# An antibody Fv against a cyanobacterial DUF4258 protein

The target, a DUF4258 domain-containing protein from Cyanophyceae: MENFRYQLTEHASEQVSKRNIQLEWIEQVLQSPIKTKPDDKDPELRAAYGVIPEKDDRILRVVYNFTVEPWKIVTAHFDRNATSKHKRGLL

The starting Fv: VH: EVQLVQSGAEVKKPGESLKISCKGSGYDFDQYILGWVRQMPGKGLEWMGLIVPKSSRAEYSPSFQGQVTISADKSITTAYLQWSSLKASDTAMYYCARGQGRNSLAYDSWGQGTLVTVSS VL: DIVMTQTPLSSPVTLGQPASISCRSSQSLRFAARNNLLSWLQQRPGQPPRLLIYEASNRASGVPDRFSGSGAGTDFTLKISRVEAEDVGVYYCMQDFHIPLTFGGGTKVEIK

The site is mostly loops and strands. The heavy chain meets the target's charged loop from Asp40 to Glu44, along with Arg46, Phe66 and Thr67. The light chain covers a more hydrophobic patch around Pro33, Tyr64 and Trp71, and reaches Thr67 to Glu69.

Numbering is sequential along each chain, and residues without a heavy-chain or light-chain label belong to the target. All structures and binding outcomes here are computed, and none has been measured.

## Around Trp71 and Thr67

With light-chain A33Y and H98D in place, the target is predicted to be engaged far worse than by the starting Fv. Light-chain His98 lies against Trp71 and hydrogen-bonds to it and to Glu69, while light-chain Ala33 only grazes Pro33. The mutant cannot be placed reliably. An aspartate facing Glu69 could be repelled, though the bulky tyrosine may also contribute.

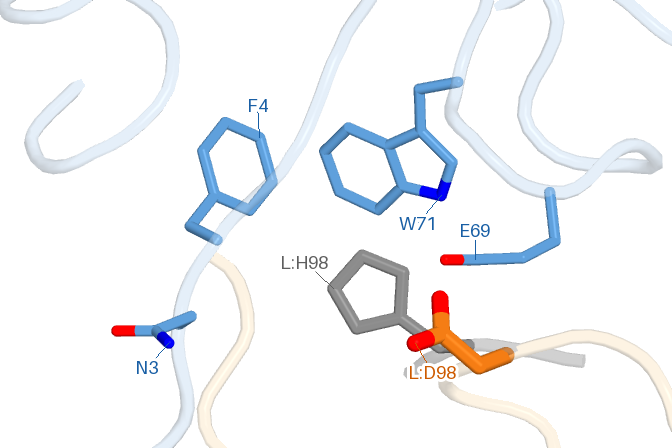
Light-chain H98D near Glu69 and Trp71, with the old side chain gray, the new one orange and target residues blue. Each close-up shows one of several predicted models, with close polar atoms joined by dashes; the text goes by what most predictions agree on, which may be fewer bonds.

For heavy-chain L50S with R57F, predicted binding goes down sharply. Heavy-chain Leu50 rests on Thr67, and heavy-chain Arg57 hydrogen-bonds to that threonine while forming a salt bridge with Glu44. No dependable pose emerges. Phenylalanine can supply neither polar interaction and serine offers little packing surface, so either could be responsible.

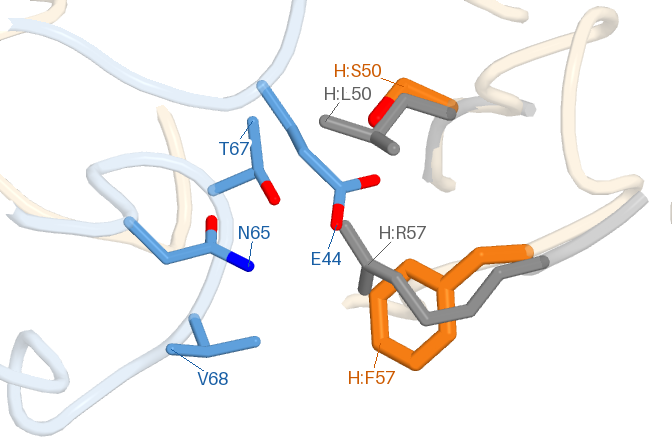
Heavy-chain L50S and R57F laid onto the earlier pose, near Glu44 and Thr67.

The computed affinity of heavy-chain D30S with light-chain F97I shows no real departure from the running best, still the starting Fv. Heavy-chain position 30 skims Pro43 with either residue. Light-chain Ile97 gives up most of the phenylalanine's contact with Trp71, and light-chain Phe31 trades Pro33 and Tyr64 for Arg46. The ring at light-chain position 97 seems dispensable in this setting.

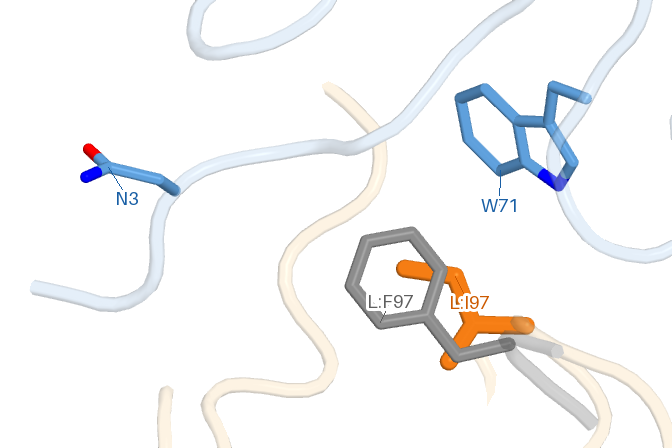
Light-chain F97I beside Asn3 and Trp71.

## The heavy-chain loops from Pro38 to Arg46

Heavy-chain D30T and N103D together are expected to raise affinity, and this mutant becomes the running best. Heavy-chain Thr30 stays at the fringe of Pro43. Heavy-chain Asn103 packs against Pro38, Arg46 and Phe66 and makes backbone-mediated hydrogen bonds with Leu45 and Arg46, whereas the aspartate holds no lasting contact.

Instead, heavy-chain Gln100 picks up Pro38 and the Pro43 backbone, while some other contacts lapse, including that of heavy-chain Leu105 with Phe66. The gain may come from a rearranged CDR-H3, but it cannot be assigned to either mutation alone.

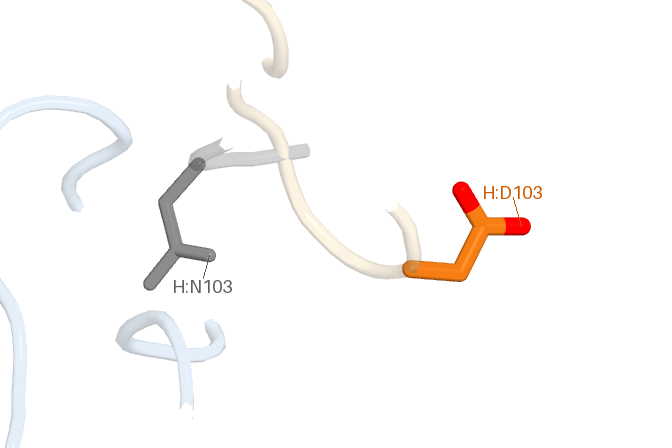
Heavy-chain N103D, with the old binder laid onto the new pose and no target residue close enough to draw.

The sequence containing heavy-chain Q100I is predicted to bind about as tightly as the running best, and is not kept. Heavy-chain Gln100 touches Pro38 and Phe66 and hydrogen-bonds to Arg46 and the backbones of Pro43 and Leu45. Isoleucine does none of this, but heavy-chain Asp103 now reaches Pro38 and bonds to Arg46 through its own backbone. These CDR-H3 positions appear able to cover for each other.

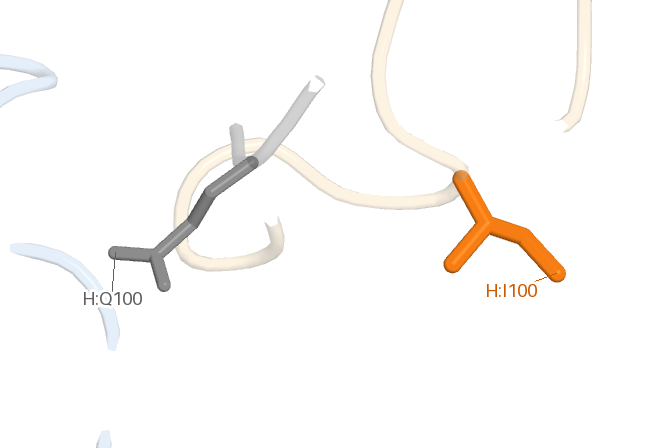
Heavy-chain Q100I, with the old binder laid onto the new pose and no target residue within drawing range.

With heavy-chain K54N and Q100Y, modelled engagement is worse than for the running best. Heavy-chain Lys54 forms a salt bridge with Asp42 and a hydrogen bond to the Lys41 backbone, and the shorter, neutral asparagine loses both. The tyrosine keeps only the glutamine's contact with Phe66. Since that glutamine has already proved replaceable, the lysine is the likelier loss, although the tyrosine's bulk could matter too.

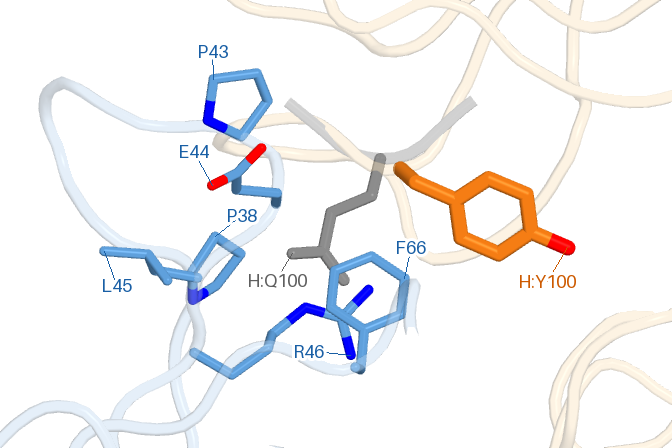
Heavy-chain Q100Y among Pro38, Pro43, Arg46 and Phe66.

On combining heavy-chain I33S and G101R, predicted binding falls steeply. Heavy-chain Ile33 sits against Pro43, Glu44 and Phe66, and heavy-chain Gly101 brushes Pro38 and Pro43. The mutant has no trustworthy pose to inspect. Serine would remove hydrophobic surface, and arginine may crowd a spot suited to glycine.

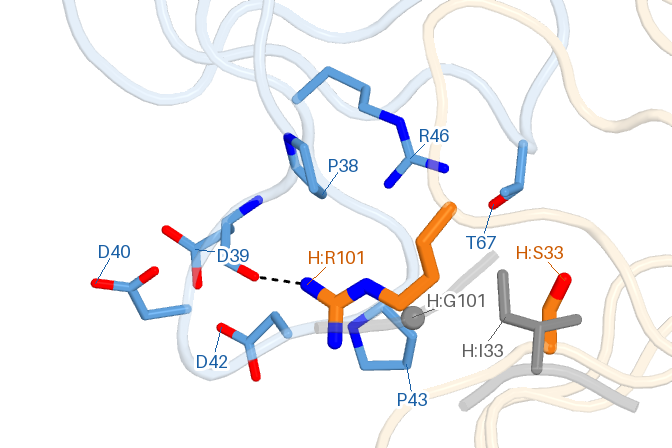
Heavy-chain I33S and G101R near Pro38, Asp40, Pro43 and Thr67.

For heavy-chain V52A with Q100L, computed affinity is roughly level with the running best, which stays as it is. Alanine keeps the valine's contact with Glu44, while leucine abandons the glutamine's network. The pose shifts: heavy-chain Ile33 exchanges Phe66 for Thr67, heavy-chain Gln31 bonds to the Lys41 backbone, and heavy-chain Lys54 leaves Asp42 and meets Pro43. That salt bridge can apparently be spared when other contacts form.

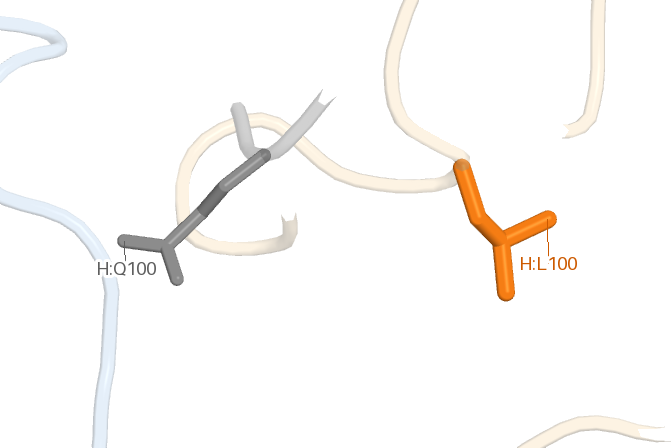
Heavy-chain Q100L, with the old binder laid onto the new pose and no target residue near enough to show.

## Between Glu44 and Val68

Heavy-chain I33L with light-chain I99P is expected to lower affinity greatly. The heavy-chain isoleucine spans Pro43, Glu44 and Phe66, and the light-chain one covers Thr67 and Val68. The mutant's placement is uncertain. Leucine preserves hydrophobicity but moves the branch point, and proline could distort CDR-L3, so shape is a plausible problem at either site.

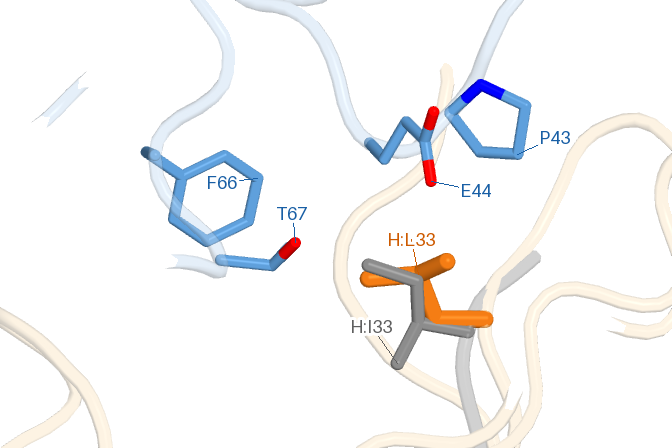
Heavy-chain I33L with Pro43, Glu44, Phe66 and Thr67.

With heavy-chain R57Y alone, the target is predicted to be engaged far worse. This isolates the arginine that pairs with Glu44 and hydrogen-bonds to Thr67. No convincing complex results, which suggests that a rigid, neutral ring cannot replace a flexible, positively charged donor here, even when it carries a hydroxyl.

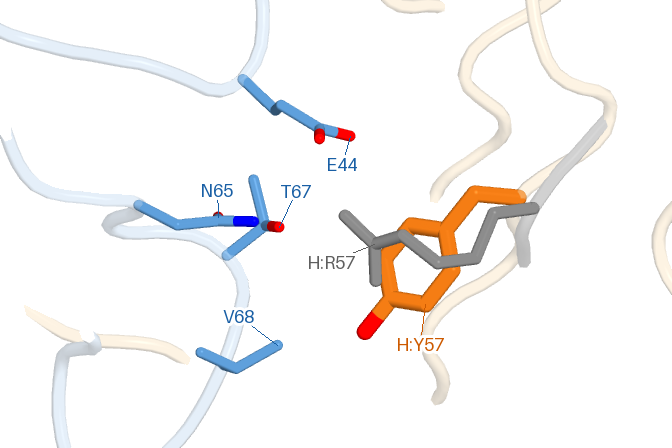
Heavy-chain R57Y laid onto the earlier pose, beside Glu44, Asn65 and Thr67.

Predicted binding also drops a long way for heavy-chain R57I with G101W. Isoleucine cannot make the arginine's bonds to Glu44 and Thr67, and tryptophan puts a large ring where glycine just reaches Pro38 and Pro43. The pose is again unresolved. Losing the arginine may be enough, so the tryptophan's own effect is unknown.

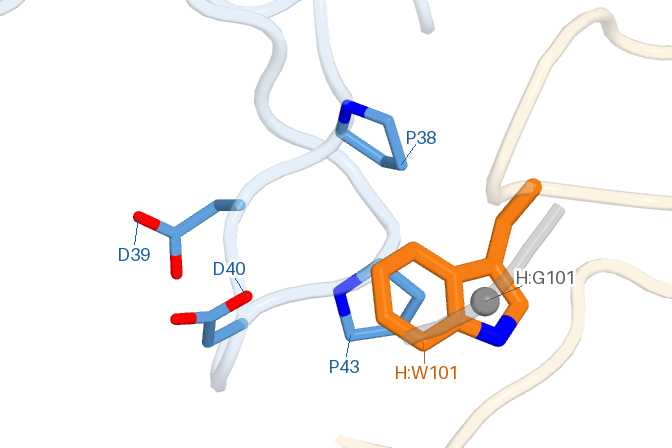
Heavy-chain G101W near Pro38, Asp39, Asp40 and Pro43.

## Arg46 and the surrounding surface

The computed affinity of heavy-chain R102Y with light-chain F97Y shows a large decline from the running best. Heavy-chain Arg102 only skirts Pro38, Asp39 and Asp40, while light-chain Phe97 leans on Trp71 and bonds through its backbone to Arg46. Without a reliable mutant pose, the contacts do not settle the cause. The acidic loop may favor a nearby positive charge, or the added hydroxyl may fit poorly by Trp71.

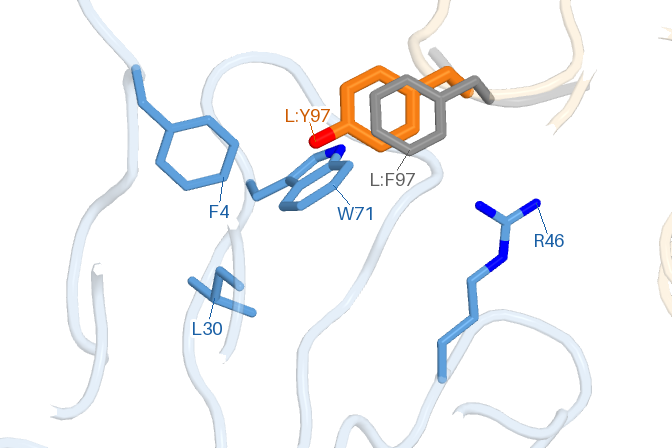
Light-chain F97Y among Phe4, Leu30, Arg46 and Trp71.

Light-chain L37F is expected to raise affinity, and it is carried forward. The leucine scarcely reaches Arg46, whereas phenylalanine packs against it, plausibly because a flat aromatic face suits an arginine side chain. Heavy-chain Gln100 also gains packing on Arg46. Light-chain Phe31 leaves that residue for Leu30 and Pro33, although light-chain Ala33 loses a backbone hydrogen bond to Pro33. The gain belongs to this one mutation, but may work partly through its neighbors.

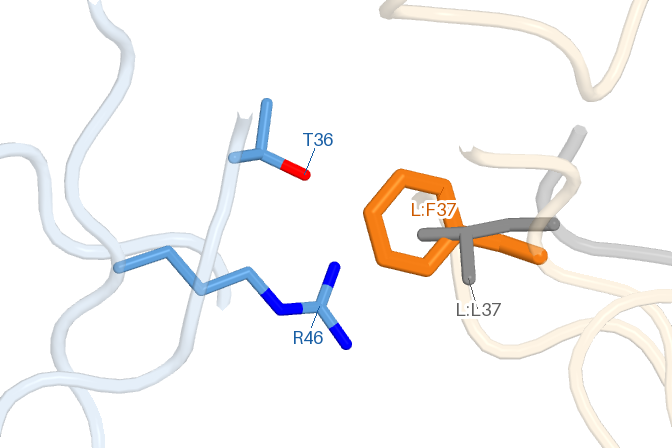
Light-chain L37F beside Thr36 and Arg46.

## The Pro43 and Pro33 sides of the site

The sequence containing heavy-chain I33N and R57A is predicted to bind far more loosely. In the running best, heavy-chain Ile33 contacts Pro43 and Phe66, and heavy-chain Arg57 hydrogen-bonds to Thr67, now without the Glu44 salt bridge. The mutant finds no well-defined pose. A polar amide probably suits those nonpolar rings poorly, and alanine has no side-chain donor for Thr67.

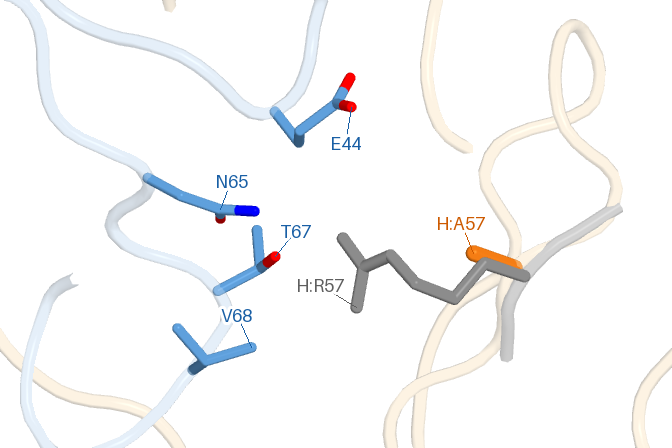
Heavy-chain R57A laid onto the earlier pose, near Glu44, Thr67 and Val68.

With heavy-chain D103N and light-chain A32G, modelled engagement improves, giving a new running best. The first mutation restores the original asparagine, but neither it nor the aspartate holds the target steadily here. Light-chain Ala32 touches Pro33 and Lys35, while glycine merely grazes Pro33. The contacts do not explain the gain, though glycine might let CDR-L1 relax. The reversion also cautions against crediting the earlier improvement to the aspartate.

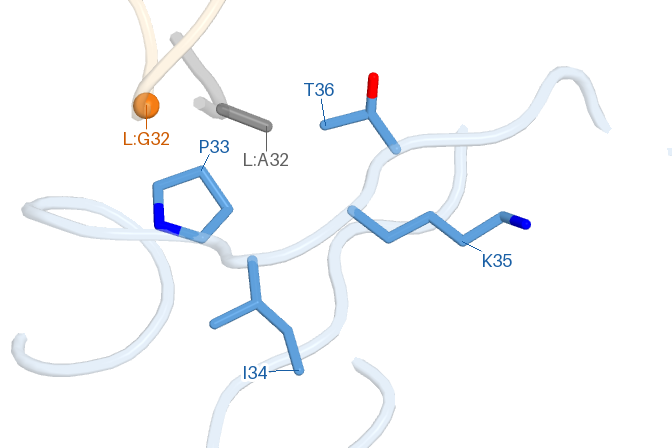
Light-chain A32G alongside Pro33, Ile34, Lys35 and Thr36.

For heavy-chain I33W with R57W, predicted binding goes far down. Large indoles replace both the isoleucine against Pro43, Glu44 and Phe66 and the arginine bonded to Thr67, and no credible pose remains. Crowding is possible, but mutants with a small residue at heavy-chain position 57 also fare badly, so the missing arginine is the common thread.

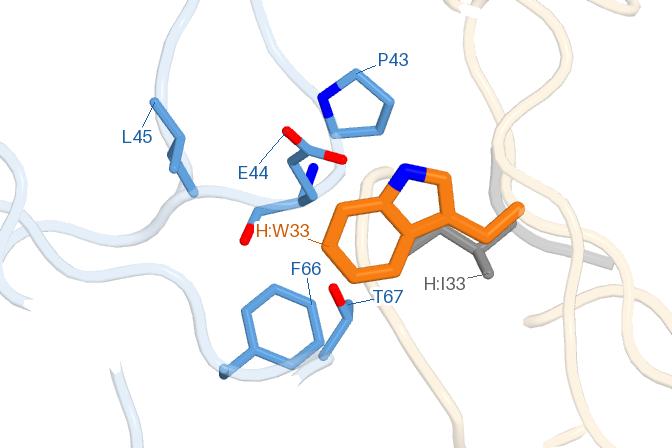
Heavy-chain I33W laid onto the earlier pose, with Pro43, Glu44 and Phe66.

Computed affinity declines from the running best with heavy-chain I33V and light-chain F31L. Valine keeps Pro43 but exchanges Glu44 and Phe66 for Thr67. Light-chain Phe31 nestles among Phe4, Leu30, Pro33, Thr36, Ala48, Tyr64 and Trp71, whereas leucine reaches only the target's Gln31, Pro33 and Trp71. Light-chain Asn35 also loses its hydrogen bond to Thr36. Both replacements are smaller, and new heavy-chain contacts with Pro38, Lys41 and Pro43 apparently fail to offset the thinner packing.

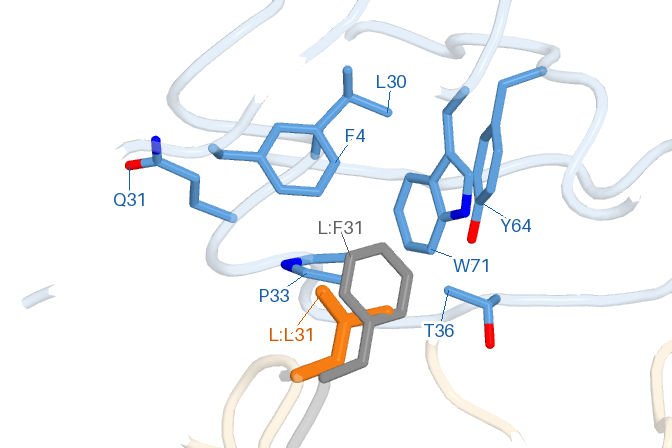
Light-chain F31L among Phe4, Leu30, Pro33, Tyr64 and Trp71.

## The whole interface

The overall best design is the mutant that adds heavy-chain D103N and light-chain A32G, and it is predicted to bind far better than the starting Fv, with a confidently modelled interface. Its net mutations are heavy-chain D30T and light-chain A32G and L37F.

Its sequence: VH: EVQLVQSGAEVKKPGESLKISCKGSGYDFTQYILGWVRQMPGKGLEWMGLIVPKSSRAEYSPSFQGQVTISADKSITTAYLQWSSLKASDTAMYYCARGQGRNSLAYDSWGQGTLVTVSS VL: DIVMTQTPLSSPVTLGQPASISCRSSQSLRFGARNNFLSWLQQRPGQPPRLLIYEASNRASGVPDRFSGSGAGTDFTLKISRVEAEDVGVYYCMQDFHIPLTFGGGTKVEIK

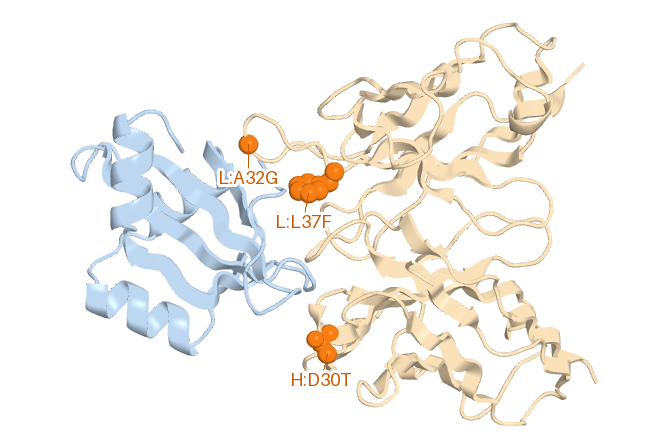
The final complex, with the target pale blue, the binder pale orange and side chains that differ from the start as orange spheres.

On the light chain, the predictions favor phenylalanine at position 37 against Arg46, the only gain traced to a single mutation. With less direct support, they favor keeping light-chain Phe31 in the hydrophobic patch by Tyr64 and Trp71, light-chain His98 as a hydrogen-bonding ring at Glu69 and Trp71, and aliphatic light-chain Ile99 over Thr67 and Val68.

On the heavy chain, they most clearly favor arginine at position 57, a long, charged donor by Thr67 and Glu44. Every mutant lacking it is predicted to be far worse. They also favor heavy-chain Ile33 against Pro43 and Phe66, although its replacements all come paired with other mutations, and more tentatively heavy-chain Leu50 on Thr67 and heavy-chain Lys54 near Asp42. Heavy-chain positions 30, 52, 100 and 103 allow some latitude.

The predictions argue against replacing heavy-chain Arg57, reshaping heavy-chain Ile33 or shrinking light-chain Phe31. An acid facing Glu69, proline at light-chain position 99, bulk at heavy-chain position 101, and tyrosines at heavy-chain 102 and light-chain 97 are also suspect, though none is tested alone.